The target is the head decoration protein from Mobiluncus.

Target sequence: MPIYEPVEQVELTEKLPAWVYFDERRDRDTITIKTAGLTREADGRIKAGAALVQDTDGAYKAAPAGTSEKPTIAAGLLLFDVYAPEGASTVPGVLFTRGTVAKTMPKLTANVALPATIRVK

Starting binder: SEPLDRLREIAKGLRNTQQAFRVPPKDFDELKALAKDNLLTLPLPDGSIATIIIDKKRKVVWVTNIPQ

The two are predicted to dock like this:
């Protein structure tokens, strides 16, 4: 029986970010995320709090900067850190779409606004 | 397929981890052919979603069980 050899392990967290006060669990979406335009940390992680929009193919991408007159409305925020292996064009993730976040949440890209379903307190 | 079944069983045992596996070349080629944009998603019986990422550079597959 062929053996699948484990060669590397990366710890992830299922702990909600400290800046999430309330997360409507029924409204979470499991999504496919295009990695282009997202910041990878030195360890390869994409941090929770990245604002995302849905692309025409149904996958999600980094919310592009808007203008003051026409801001980009995010579909939601990445809820948990995800590891993006080098060369991976897409990664899985969990989209936070409804709930309450602290004012200490990560800064959004210029002229990107939260959807009405996410309150800032 | 047999590689998907094996990865599904591995994913059931993972929590809060992402783990890379070196797999036989035949299985790697099969998984690569099944993937879209180097990604496969596998629903698990408990309602969670396992995700397989094909890492062509390192020739490994990454297995994650994403919390719901």
């Amino acid at each position: 029986m062929p053996i699948y050899e484990p060669v590397e392990q990366v710890e992830l967290t299922e702990k909600l970010p400290a800046w999430v006060y309330f997360d409507e669990r029924r409204d979470r979406d499991t999504i496919t995320i295009k990695t282009a335009g997202l910041t990878r940390e030195a360890d390869g992680r994409i941090k929770a709090g990245a604002a995302l929009v849905q692309d025409t193919d149904g996958a999600y991408k980094a919310a592009p900067a808007g203008t003051s007159e026409k801001p980009t409305i995010a579909a939601g925020l990445l809820l948990f850190d995800v590891y993006a292996p080098e060369g991976a064009s897409t990664v899985p993730g969990v989209l936070f779409t409804r709930g309450t976040v602290a004012k200490t949440m990560p800064k959004l890209t210029a002229n990107v606004a939260l959807p009405a379903t996410i309150r800032v307190k | 397929s047999e590689p998907l079944d094996r990865l599904r069983e591995i994913a059931k045992g993972l929590r809060n981890t992402q783990q890379a596996f070196r797999v036989p070349p035949k299985d790697f080629d099969e998984l690569k052919a099944l993937a879209k944009d180097n990604l496969l998603t596998l629903p698990l019986p408990d309602g969670s979603i396992a995700t397989i990422i094909i890492d062509k550079k390192r020739k490994v597959v990454w297995v994650t069980n994403i919390p719901q």

Every structure and every change in binding described here is a prediction, not a measurement.

Binder residue T17, on the first strand, rests against target Q9. Is T17→V predicted to gain affinity? No, it is about unchanged, so the starting binder remains the parent sequence, the best so far. Valine has nearly the shape of threonine and keeps the Q9 contact.

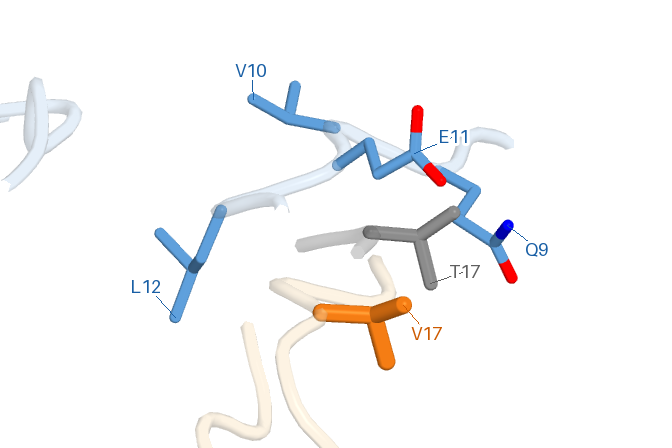
T17→V near target Q9, V10, E11 and L12, with the old side chain gray, the new one orange and the target blue. These views use one predicted model apiece and draw its polar contacts as dashes; the text counts only contacts that most of the models share.

Binder P24, in the loop after that strand, lies against target P2 and Y4. Would you class P24→V as enhancing, reducing or neutral for predicted affinity? Strongly reducing. The candidate has no reliable bound structure, perhaps because proline's ring both stiffens the loop and fits against the tyrosine.

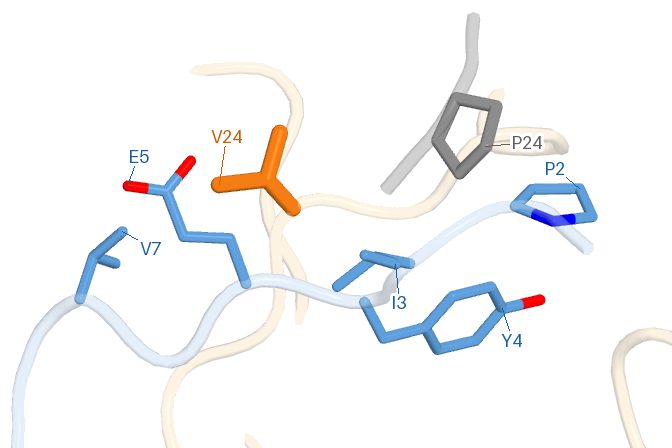
P24→V laid onto the parent's pose, near target P2, Y4 and E5.

Its neighbor V23 also touches target Y4. Is V23→T predicted to improve on the parent sequence? No, it is a long step backward, with no dependable binding mode. The shape hardly changes, so the likely cost is a hydroxyl where the aromatic ring favors a nonpolar partner.

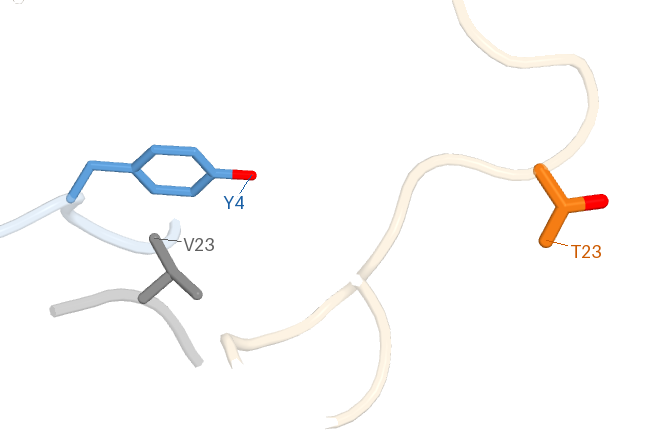
V23→T laid onto the parent's pose, beside target Y4.

On the first strand, binder Q18 pairs its backbone with target V10 and sets its side chain against L12 and Y83. What does Q18→M do to predicted binding? The effect is positive, and the replacement is kept. Methionine retains those contacts and reaches P85, while binder Q19 gains a hydrogen bond to target Q9. A flexible, nonpolar chain probably suits this hydrophobic patch better than an amide.

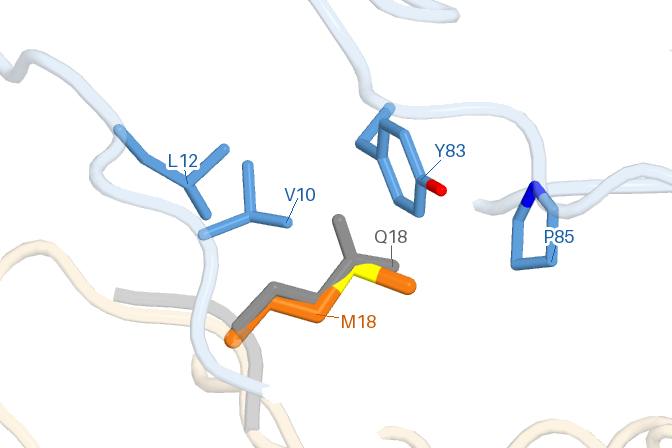
Q18→M among target V10, L12, Y83 and P85.

Binder T64, on the fourth strand, only grazes target L12 and P92. Does T64→Q raise computed affinity? No, it stays roughly level, and T64 remains. Glutamine is longer but makes the same marginal contact.

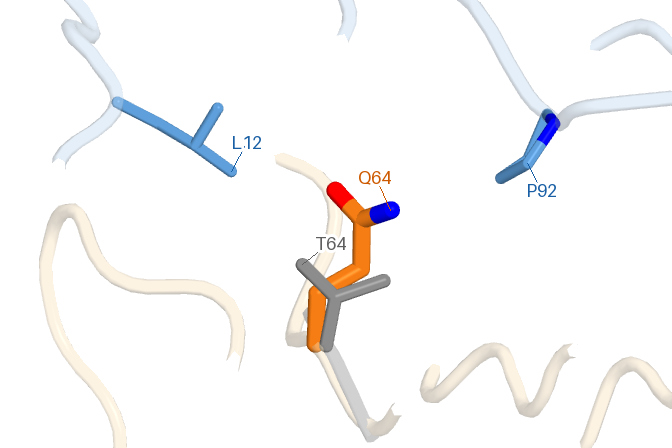
T64→Q near target L12 and P92.

Binder T17 still leans on target Q9, but now has M18 beside it. How would you classify T17→V in this setting? As sharply reducing predicted affinity, with no credible complex. The contacts do not explain why a once neutral replacement fares so differently; it may reflect sequence context or an unsteady prediction.

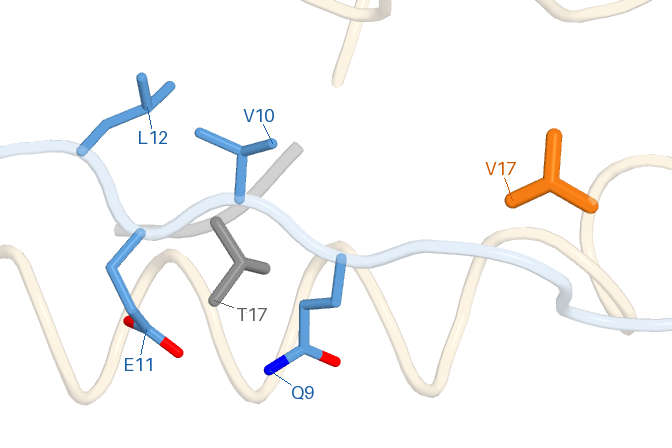
T17→V laid onto the parent's pose, near target Q9, V10 and E11.

The next candidate pairs that replacement with one at binder D55, a third-strand residue that skims target P85 and G87. Is T17→V + D55→E expected to beat the parent sequence? No, it falls far behind, again without a trustworthy pose. Since T17→V alone does the same here, we learn little about glutamate at 55.

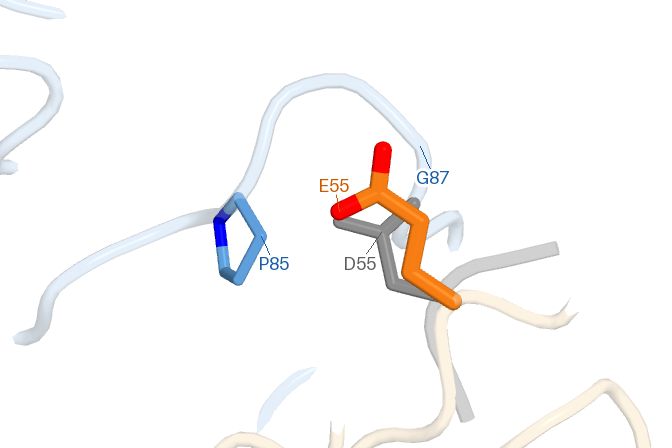
D55→E laid onto the parent's pose, near target P85 and G87.

Binder W62, on the fourth strand, spans target E8, V10, Y83 and P85. What is the modelled effect of W62→K? Strongly negative: no convincing bound arrangement emerges. Lysine might seem a partner for E8, but a thin, charged chain probably cannot cover the nonpolar surface as tryptophan does.

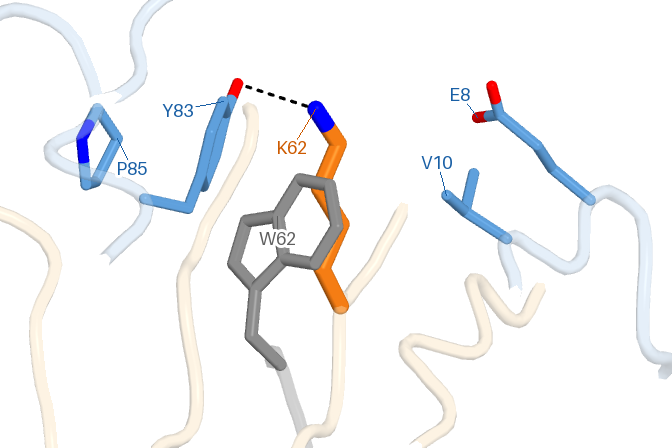
W62→K among target E8, V10, Y83 and P85.

In the first helix, binder L7 touches target Y4. Does L7→A bring a predicted gain in affinity? No, there is little change, and leucine stays. Alanine has no stable contact with the target, while binder I49 picks up target T30. L7 seems more dispensable than V23 or P24.

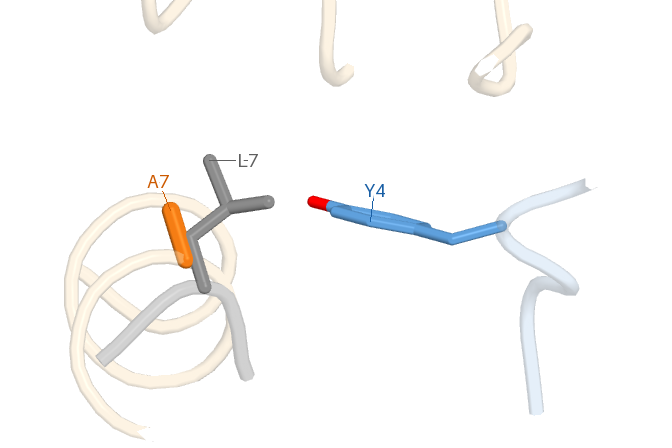
L7→A beside target Y4.

Binder loop residue N16 pairs its backbone with target L12 and touches E14, T17 meets Q9, and third-strand T51 meets P92. Is N16→G + T17→V + T51→F enhancing, reducing or neutral in the prediction? Greatly enhancing, and all three enter the parent sequence. G16 keeps the backbone bond but loses E14, V17 adds E11, F51 adds T30, and binder Q19 touches target P6. Glycine may ease the entry into the strand, and phenylalanine may fill space beside P92, but no replacement can be credited alone.

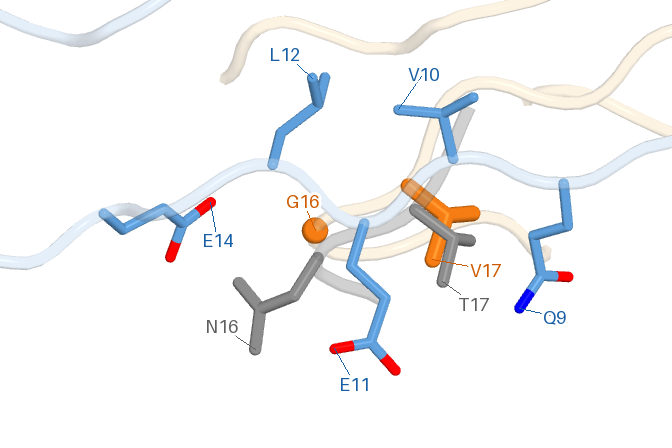
N16→G + T17→V near target Q9, E11, L12 and E14.

Binder K56, in the loop after the third strand, has no lasting contact with the target. Is K56→T a predicted improvement? Yes, and it is carried forward. T56 hydrogen-bonds to the backbone of target G87 through both its own backbone and its side chain, and binder I53 reaches target A88. A short hydroxyl-bearing residue plausibly fastens these loops together better than a mobile lysine.

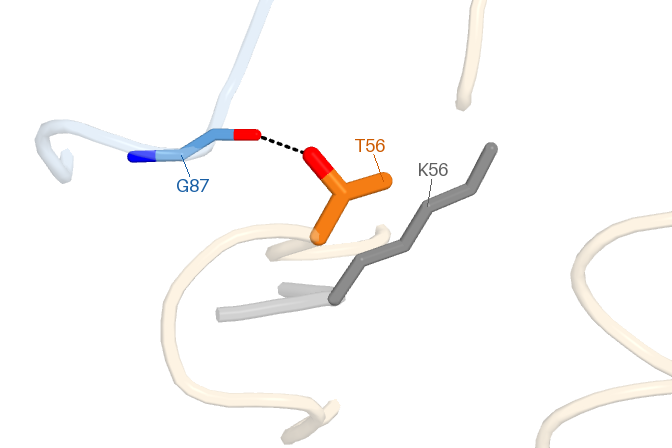
K56→T beside target G87.

Binder P3, in the first helix, brushes target Y4, while fourth-strand I66 contacts T30 and P92. How does P3→M + I66→F affect computed binding? Positively, and both are retained. M3 still only brushes Y4, but F66 extends to L12, G93 and V94. Binder L39 gains target V91, F51 gains T32, and the P67 backbone bonds to T30, although I53 loses A88. The broader aromatic contact is the likelier cause, but neither replacement is tested alone.

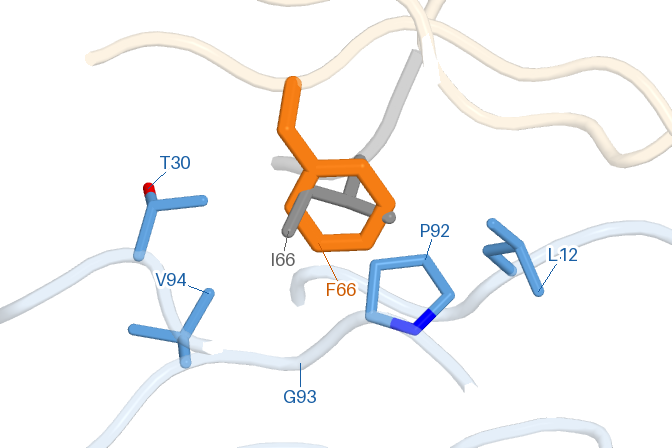
I66→F among target L12, T30, P92, G93 and V94.

Binder E2, early in the first helix, makes glancing contact with target M1. Is affinity expected to rise with E2→S? No, it is essentially unchanged, and E2 stays. Serine lets go of M1, and binder K36 gains a hydrogen bond to the backbone of target D57. This tip of the helix apparently contributes little.

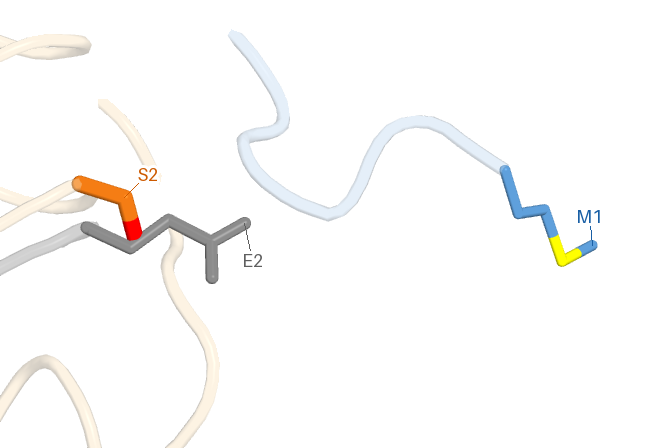
E2→S near target M1.

Binder loop residue R58 forms a salt bridge with target E8. Would you expect R58→K to enhance, reduce or preserve affinity? The prediction is neutral, so arginine remains. Lysine keeps the bridge, suggesting that either positive side chain serves.

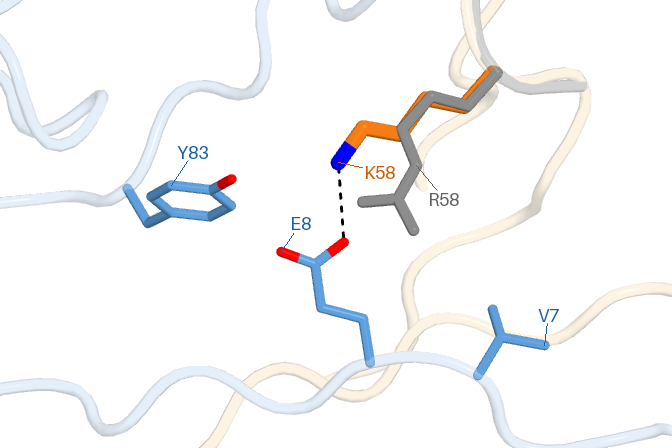
R58→K near target V7, E8 and Y83.

Binder E2 skirts target M1, first-strand F21 covers Y4, E5 and P6, and loop residue K57 forms a salt bridge with E86. Does E2→Y + F21→A + K57→H improve on the parent sequence? No, it is predicted to be far worse, with no reliable placement on the target. Removing the F21 ring is a natural suspect, but mostly uncharged histidine could also weaken the salt bridge, and the three effects cannot be separated.

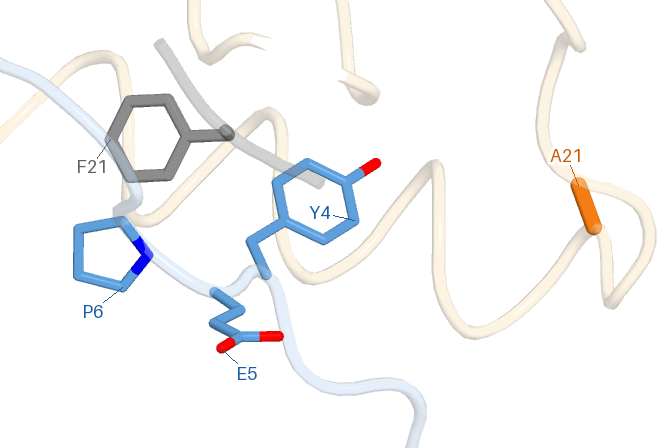
F21→A laid onto the parent's pose, near target Y4, E5 and P6.

Binder M18 pairs with target V10 and lies against L12, Y83 and P85. What is the effect of M18→L on predicted binding? Negative, so methionine stays. Leucine keeps the other contacts but misses P85. Binder L39 also loses target V91 and F51 loses T32, while I53 regains A88. Glutamine misses P85 too, which suggests that this site rewards nonpolar reach, beyond hydrophobicity alone.

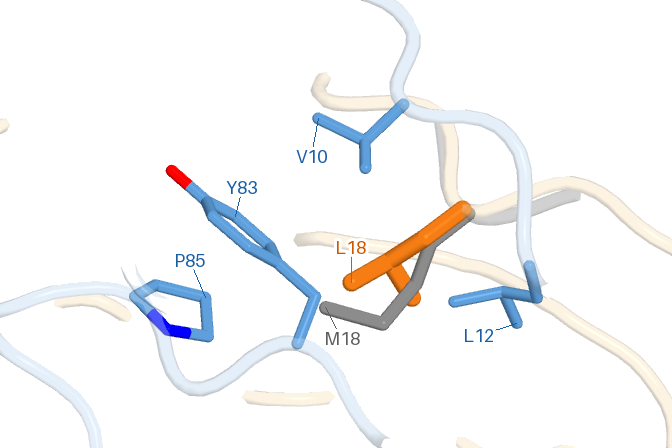
M18→L among target V10, L12, Y83 and P85.

The best design overall carries P3→M + N16→G + T17→V + Q18→M + T51→F + K56→T + I66→F. It has a confidently modelled interface and is predicted to bind far better than the starting binder.

Final binder: SEMLDRLREIAKGLRGVMQAFRVPPKDFDELKALAKDNLLTLPLPDGSIAFIIIDTKRKVVWVTNFPQ

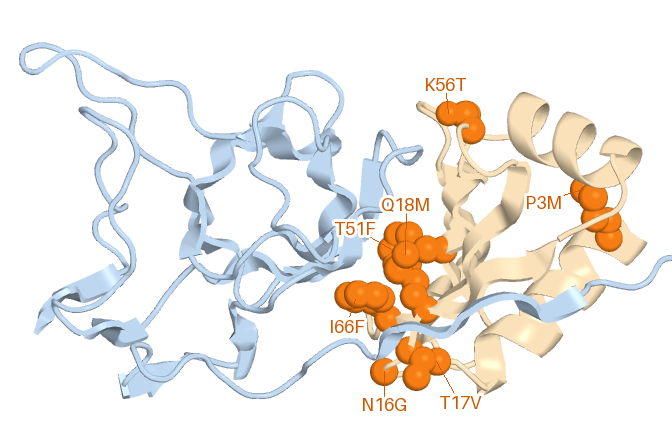
The whole final complex, with the target pale blue, the binder pale orange and side chains that differ from the start as orange spheres.

What, then, does this target want? The predictions favor a binder whose residues 16 to 22 pair backbone to backbone along target E5 to L12. Around that pairing, they favor methionine at binder 18 and tryptophan at 62 over the patch containing target Y83 and P85, and F21, V23 and P24 around target Y4. Phenylalanines at binder 51 and 66 cover target T30 and P92, though each is supported only in combination with other replacements. At the polar edge, threonine at 56 suits the target's G87 backbone, while positive side chains at 57 and 58 meet target E86 and E8.

The predictions argue against a hydroxyl at binder 23, valine for proline at 24, lysine at 62 and leucine at 18, and less certainly against trimming F21. Valine at 17 needs checking in each new context, while positions 2, 7 and 64 tolerate the single replacements tried.